Target, a muramidase from Flavobacterium: MKRFKIYFFIVTLLLISNANYATSVIPNNHFYIEQYKILAEKLSKEYKIPACIILGIAIVESASGTSKIARKLNNHFGFVGKNNVSWSRYKQYESIEDSYRDFCKKISQKAFYSKIKDSANYLEWIDKISKTGYSTAPKAWRKKITTTIVKHKLI

Starting design, a 64-residue minibinder: MESAEEILADPENRAEFKELAKAIPPDGESRLQLFKVLYLDPDEEMSPEEDEAAKAHFAKVLAE

Backbone model:
Amino acid sequence: MKRFKIYFFIVTLLLISNANYATSVIPNNHFYIEQYKILAEKLSKEYKIPACIILGIAIVESASGTSKIARKLNNHFGFVGKNNVSWSRYKQYESIEDSYRDFCKKISQKAFYSKIKDSANYLEWIDKISKTGYSTAPKAWRKKITTTIVKHKLI
Amino acid sequence: MESAEEILADPENRAEFKELAKAIPPDGESRLQLFKVLYLDPDEEMSPEEDEAAKAHFAKVLAE
């Protein structure tokens, strides 16, 4: 269990650059939210993770679906893994839904999960996920996720 | 680590905290949780005394 924290920590190192994509792309957060809200709600019920956590992290990590890894690899959460391309170490998924499901599965395997599953306290979820090393810049990551959830009213 | 008063002395932090605090329960523990998530690294800890001082400061900031 503890060993997975270390490998999980490496996953998000490259996602800080997503801020540059957000500033250079036409804002489409509303369309992204409407497109994936139902999927996030479905997985929330299945995995007992708040839908706003699933959707808020997907928005940030994929630049609302506009990042290259989101468009080319169906990867909305930034996990590294197997792929068929020479330009990336990010995991390739057959569908965007598969990347959402993989996120929920990985979070459900964390030591903290059994203690907070089905809780609606999204600040606690952000805190616990950030402590697993999801990002190498956890203070900035926590603020970006929190701001995204509040400003887009994903609750 | 800077105190809550020092962190919220920055006008950008103060405005951000006031805006985001509107979307959470208005009790001291919820405000403290928001503050910690926004402004502390995950491995930074506050003492119980610092927690209480911060909650008192939040009440002043949010009453402005």

The site is mostly helical. On the target, Leu123 lies beside Asn121 and Tyr122, a basic patch takes in Lys131, Lys139, Arg142 and Lys143, and an uncharged stretch follows at Thr146, Thr147 and Val150. The binder meets these with helix 2, helix 3 and the loop after helix 3. Throughout, residues numbered above 100 are the target's, and the rest are the binder's. Structures and binding effects here are computational predictions, with no experimental measurements behind them. Each variant is built on and compared with the incumbent, the best design so far.

## Variant 1

Problem. The binder's loop residue Asp41 rests against the target's Lys139. What does D41F do?

Solution. Predicted affinity decreases sharply, and the starting design remains the incumbent. The model finds no reliable placement for the variant, so its contacts are unknown. An aromatic ring is probably a poor substitute for a carboxylate beside a basic patch.

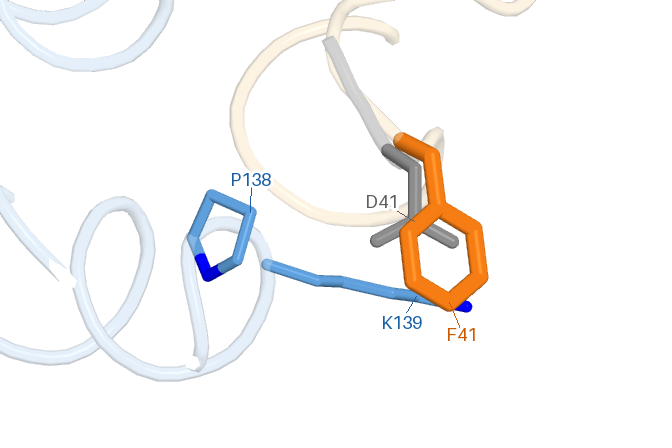
D41F near the target's Pro138 and Lys139, with the old side chain in gray, the new one in orange and target residues in blue. Only one of the repeated predictions is pictured each time, with dashes for its possible hydrogen bonds; only those that persist from model to model count as bonds in the text.

## Variant 2

Problem. Ile24, in a binder loop, grazes the target's Tyr122 and Leu123, while Glu52 in helix 4 has no lasting contact with the target. How does I24T/E52A fare?

Solution. Computed binding goes up, and both swaps are carried forward. Neither new residue touches the target consistently, though the binder's Tyr39 gains a backbone hydrogen bond to Lys139. The effect may be indirect, and it cannot be assigned to either swap alone.

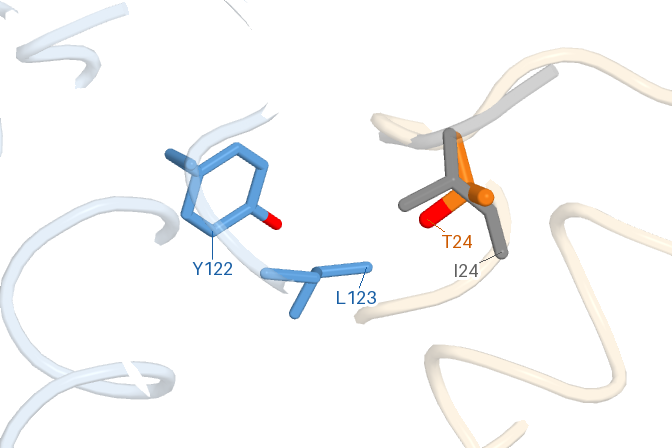
I24T beside the target's Tyr122 and Leu123.

## Variant 3

Problem. Pro42, in the loop after helix 3, nestles against the target's Lys131, Pro138 and Arg142. What follows from P42W?

Solution. The swap is predicted to be strongly deleterious. Trp42 lies against Leu123, Glu124 and Asp127 instead, while the binder's Lys36 loses its backbone hydrogen bond to Arg142 and Asp41 leaves Lys139. The indole seems too large for the proline's niche, displacing the loop.

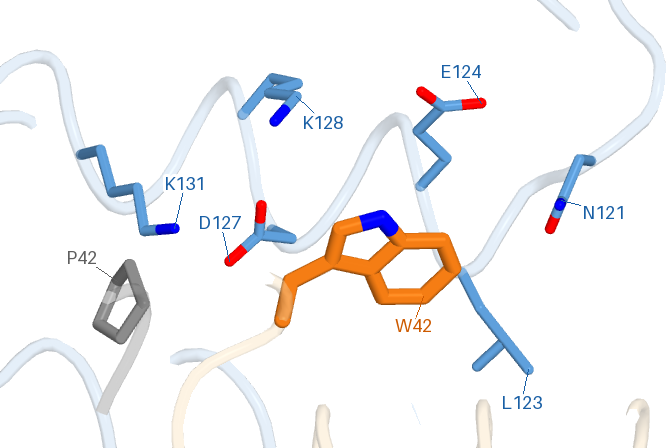
P42W, with the old binder laid onto the new pose near the target's Leu123, Glu124, Asp127 and Lys131.

## Variant 4

Problem. Ala23 in helix 2 touches the target's Val150, and Pro42 still sits among Lys131, Pro138 and Arg142. What happens with A23L/P42Y?

Solution. By the model, this variant is far less likely to bind. No dependable complex emerges. Both swaps add bulk at existing contacts, so crowding is plausible, but either or both could be responsible.

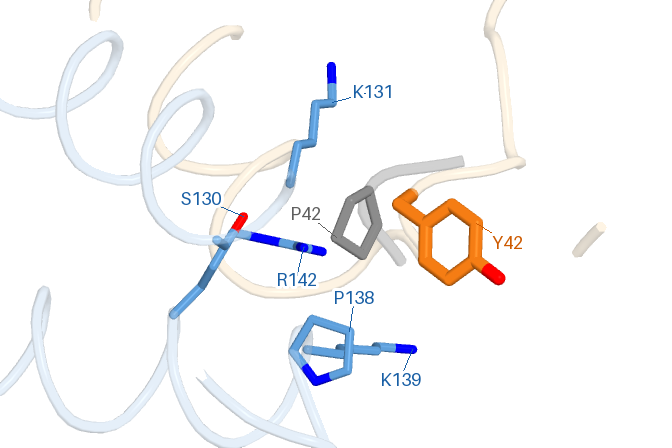
P42Y among the target's Lys131, Pro138, Lys139 and Arg142.

## Variant 5

Problem. Val37 in helix 3 leans on the target's Leu123 and makes a backbone hydrogen bond to Arg142. What is the effect of V37R?

Solution. Computed binding goes down steeply, and the binder's position becomes uncertain. A compact hydrophobic side chain suits Leu123, whereas arginine likely fits badly and brings positive charge close to Arg142.

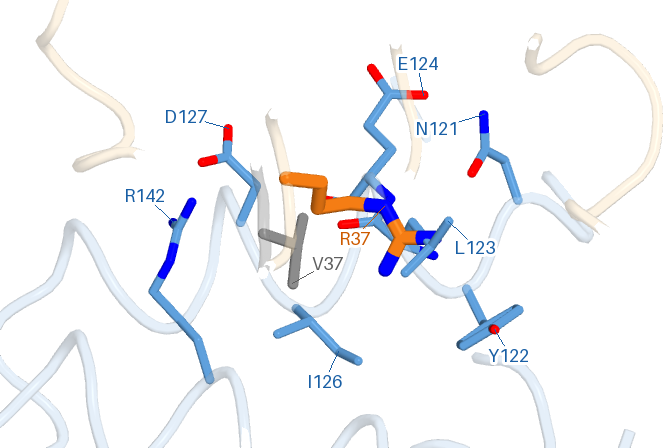
V37R, with the variant laid onto the earlier design's pose near the target's Leu123, Ile126, Asp127 and Arg142.

## Variant 6

Problem. P42K puts a flexible, charged side chain where the binder's proline meets Lys131, Pro138 and Arg142. Which way does the prediction move?

Solution. There is a large decrease in predicted affinity. The model cannot settle on a bound arrangement. Repulsion is a reasonable inference, since the lysine would add a positive charge among the target's own.

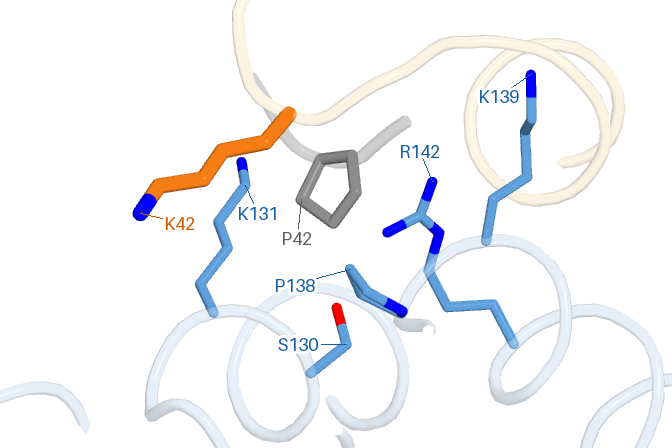
P42K near the target's Lys131, Pro138, Lys139 and Arg142.

## Variant 7

Problem. Leu38 in helix 3 lies against the target's Lys143 and Thr146. How does L38R compare?

Solution. It is much less likely to bind, by the model, and yields no trustworthy structure of the complex. Leucine can pack along the hydrocarbon part of a lysine without an electrostatic penalty. Arginine probably spoils that fit and repels Lys143.

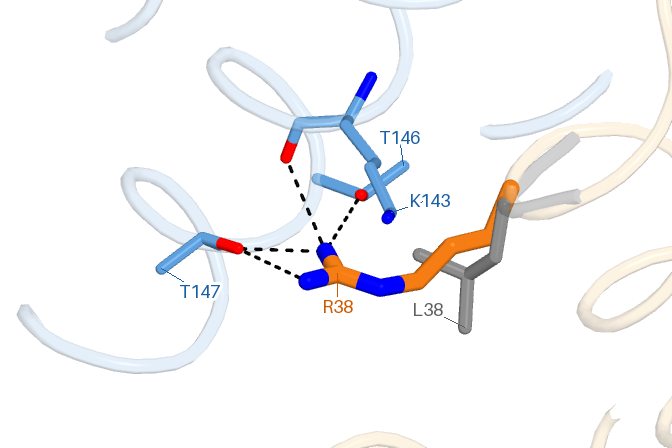
L38R beside the target's Lys143, Thr146 and Thr147.

## Variant 8

Problem. Gln33 in helix 3 hydrogen-bonds to the target's Asn121 and touches Leu123. Does Q33E, similar in shape but charged, make a difference?

Solution. Predicted affinity decreases. Glu33 keeps both interactions, so the contacts do not explain the result. A carboxylate may be costlier to shield from water beside Leu123, or may be disfavored by the target's nearby Glu124.

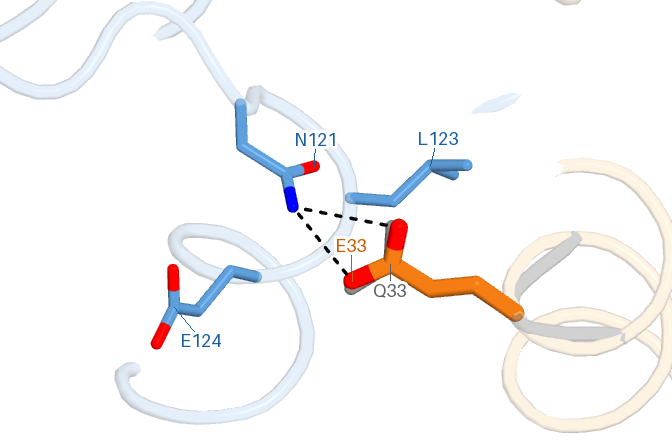
Q33E with the target's Asn121, Leu123 and Glu124.

## Variant 9

Problem. The binder's loop residue Leu40 engages the target's Arg142 through a backbone hydrogen bond. What comes of L40D?

Solution. This swap is predicted to be highly deleterious. The backbone bond survives, but the surrounding contacts shift. Asp41 leaves Lys139 for a salt bridge with Lys131, Pro42 moves from Lys131 to Asp127, and Lys36 loses its bond to Arg142. The binder's Asp43 also approaches the like-charged Asp127. Leucine may therefore matter by holding the loop in shape.

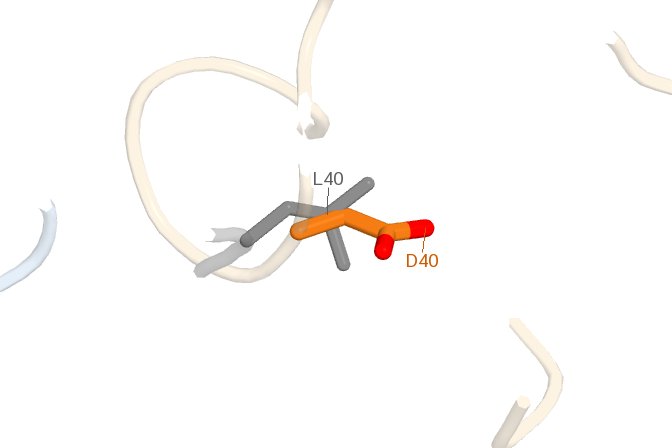
L40D, with no target residue close enough to be drawn.

## Variant 10

Problem. The incumbent's Pro42 contacts Lys131, Pro138 and Arg142 on the target. What does P42D bring?

Solution. Predicted affinity increases, and P42D joins I24T/E52A in the incumbent. Asp42 stays against Pro138 and forms a salt bridge with Arg142, while Asp41 gains one with Lys139. Lys36 gives up its backbone bond to Arg142, and Tyr39 loses its contacts with Lys139 and Lys143. A short acidic side chain appears to match both the space and the charge here, outweighing those losses.

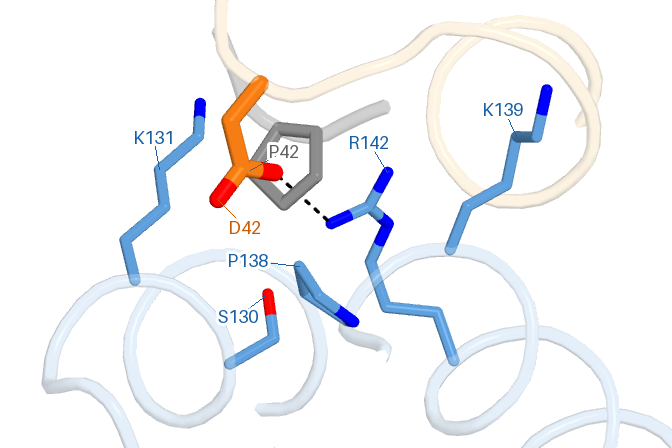
P42D among the target's Lys131, Pro138, Lys139 and Arg142.

## Variant 11

Problem. Leu20 in helix 2 presses on the target's Val150. What results from shortening it with L20V?

Solution. Computed binding goes down by a wide margin. Val20 only brushes Thr146, Thr147 and Val150, although Glu16 now touches Thr147 and Tyr39 returns to Lys143. Valine likely lacks the reach for this surface, and its branching next to the backbone is less suited to a helix.

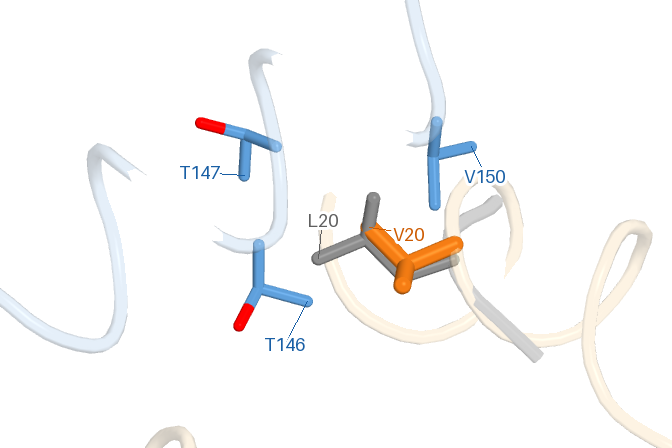
L20V facing the target's Thr146, Thr147 and Val150.

## Variant 12

Problem. Asn13 in helix 2 skims the target's Lys143. Val37 sits against Leu123 and Arg142, with a backbone bond to the latter. How does N13E/V37Y fare?

Solution. The pair is predicted to be severely deleterious, leaving no convincing bound arrangement. Tyrosine may overfill the space at position 37, in keeping with V37R, but a contribution from N13E cannot be excluded.

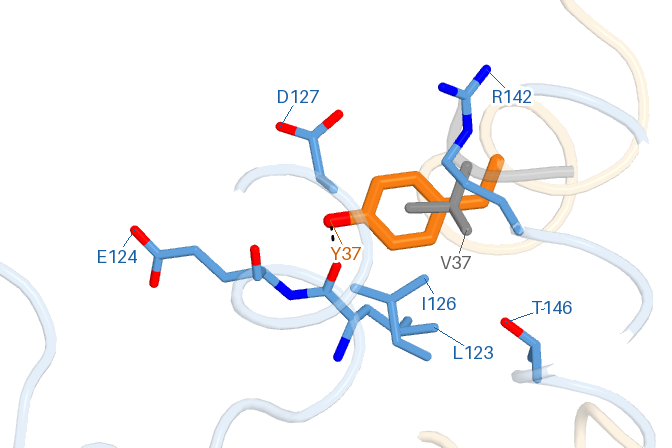
V37Y near the target's Leu123, Ile126, Arg142 and Thr146.

## Variant 13

Problem. Ser30 in helix 3 makes only glancing contact with the target's Leu123. What does S30R change?

Solution. The model makes this variant less likely to bind. Arg30 engages Leu123 no more than serine does. In helix 2, Glu19 gains a salt bridge with the target's Lys151 while Ala23 parts from Val150. A shift in how the binder sits may be the cost, though the local contacts offer no clear cause.

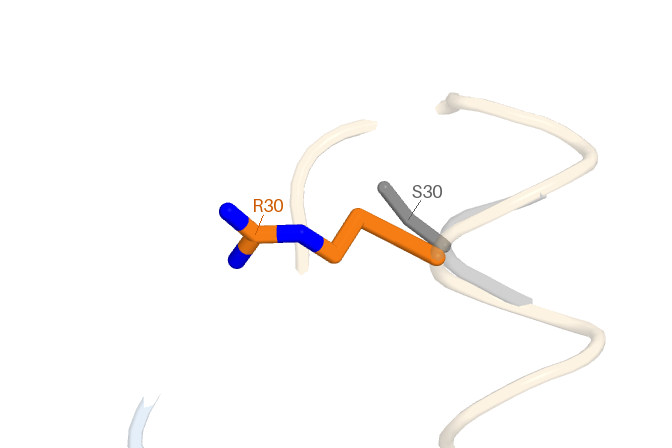
S30R, with the old binder laid onto the new pose and no target residue near enough to draw.

## Variant 14

Problem. L20Q places a polar amide where the binder's leucine meets Val150. What is the expected effect?

Solution. Computed binding goes down. Gln20 hydrogen-bonds to Thr146 and Thr147 and rests on Thr146, while Tyr39 picks up Lys143 and Asp42 picks up Lys131. However, position 20 no longer covers Val150, and Leu38 loses Thr146. The new hydrogen bonds, which must compete with water, probably fail to repay the lost hydrophobic packing.

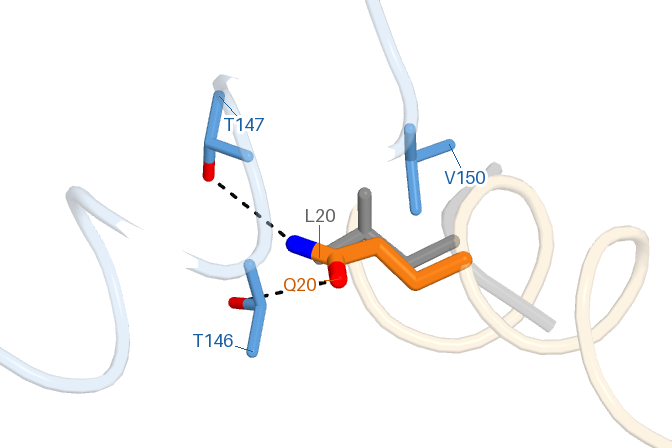
L20Q beside the target's Thr146, Thr147 and Val150.

## Variant 15

Problem. In the incumbent, Lys36 of helix 3 just reaches the target's Arg142. What follows from K36W?

Solution. Predicted affinity decreases greatly. Trp36 has the same marginal contact with Arg142, so the interface leaves the result unexplained. Lysine may serve the binder's own helix better than a bulky aromatic residue does.

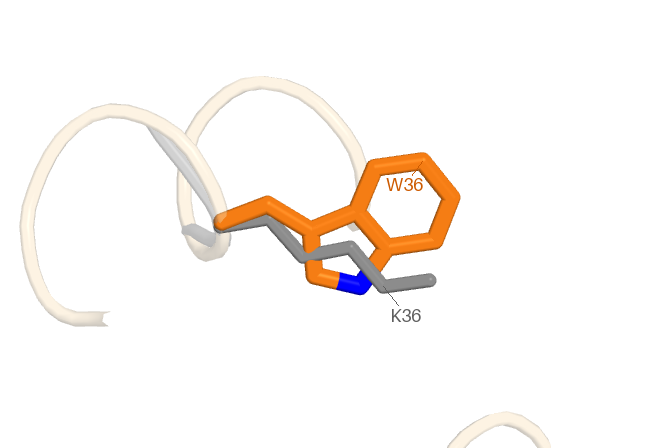
K36W, with the old binder laid onto the new pose and no target residue within drawing range.

## Variant 16

Problem. Ala23 touches the target's Val150, while Asp42 rests on Pro138 and pairs with Arg142. How does A23K/D42E compare?

Solution. It is far less likely to bind, by the model, which cannot place it with any certainty. Lysine may be too long and polar beside Val150, or glutamate's extra carbon may misplace the charge facing Arg142. The variant does not separate these possibilities.

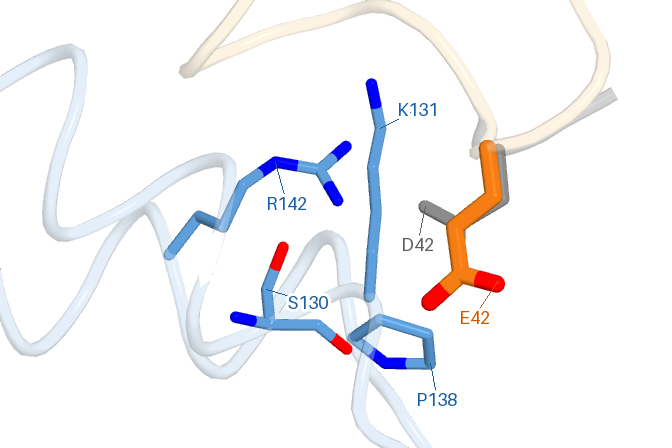
D42E near the target's Ser130, Lys131, Pro138 and Arg142.

## Variant 17

Problem. Leu34 in helix 3 makes a hydrophobic contact with the target's Leu123. What does L34M do?

Solution. The swap is predicted to be deleterious. Met34 keeps Leu123 and adds Thr146, and Asp42 reaches Lys131, so lost contacts are not the cause. Perhaps the more flexible methionine costs more to fix in place than leucine.

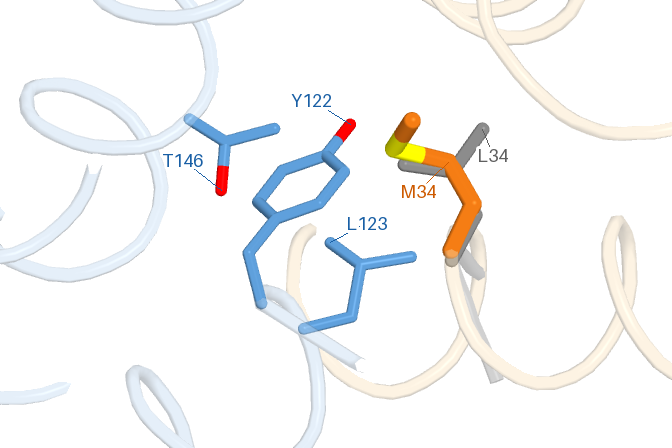
L34M with the target's Tyr122, Leu123 and Thr146.

## Variant 18

Problem. Leu20 and Ala23, a turn apart in helix 2, both meet the target's Val150. What happens with L20T/A23M?

Solution. Computed binding goes down heavily. Thr20 touches Thr147 and Val150, and Met23 spans Val150, Lys153 and Ile155. Glu16, Tyr39 and Asp42 gain contacts too, so the wider footprint does not account for the result. Threonine may share valine's drawbacks at position 20, but its effect cannot be separated from methionine's.

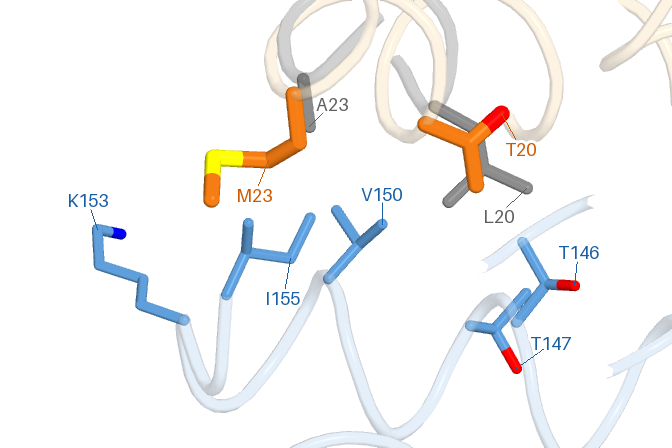
L20T/A23M near the target's Thr147, Val150, Lys153 and Ile155.

## Variant 19

Problem. A23G removes the methyl group from the binder's Ala23, which lies against Val150. Which way does the prediction go?

Solution. The swap is predicted to be beneficial and enters the incumbent. Gly23 makes a backbone hydrogen bond to the target's Tyr122, Leu20 extends its packing to Thr147, and Asp42 touches Lys131. Losing the side chain probably lets the backbone approach or turn toward Tyr122.

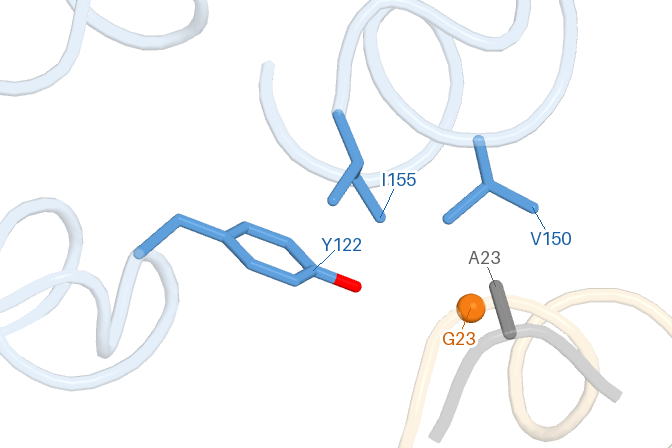
A23G beside the target's Tyr122, Val150 and Ile155.

## What the target wants

The best design overall carries A23G/I24T/P42D/E52A. Its predicted affinity is much higher than the starting design's, and its interface is modelled with confidence.

Final sequence: MESAEEILADPENRAEFKELAKGTPPDGESRLQLFKVLYLDDDEEMSPEEDAAAKAHFAKVLAE

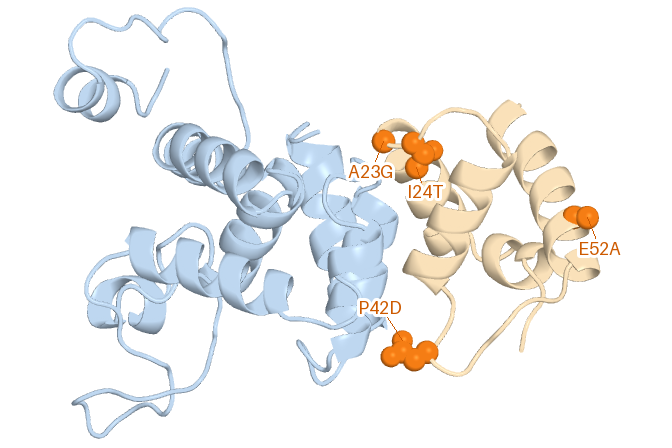
The whole final complex, with the target in pale blue, the binder in pale orange and side chains that differ from the start as orange spheres.

The predictions favor a closely fitted aliphatic center. The binder's Leu34 and Val37 cover the target's Leu123, Leu38 lies on Lys143 and Thr146, and Leu20 reaches Thr147 and Val150. Glycine is preferred to alanine at position 23, where the backbone bonds to Tyr122.

Around that center, the predictions favor acidic side chains facing the target's basic ones: Glu16 with Lys143, Asp41 with Lys139 and Asp42 with Arg142, although Glu16 is never varied. Arg142 also takes backbone hydrogen bonds from Val37 and Leu40. Negative charge needs a suitable partner, however, and the model prefers neutral glutamine at 33, beside Asn121, and leucine at 40. Thr24 and Ala52 are supported only as a pair.

The predictions argue against positive charge at binder positions 30, 37, 38 and 42, bulky aromatics at 36, 41 and 42, a shorter or polar residue at 20, and methionine at 34. Larger residues at 23 are suspect, though they appear only alongside other swaps. Added contacts alone do not ensure better computed binding, which seems to depend on side chains matching the size and charge of the surface they face.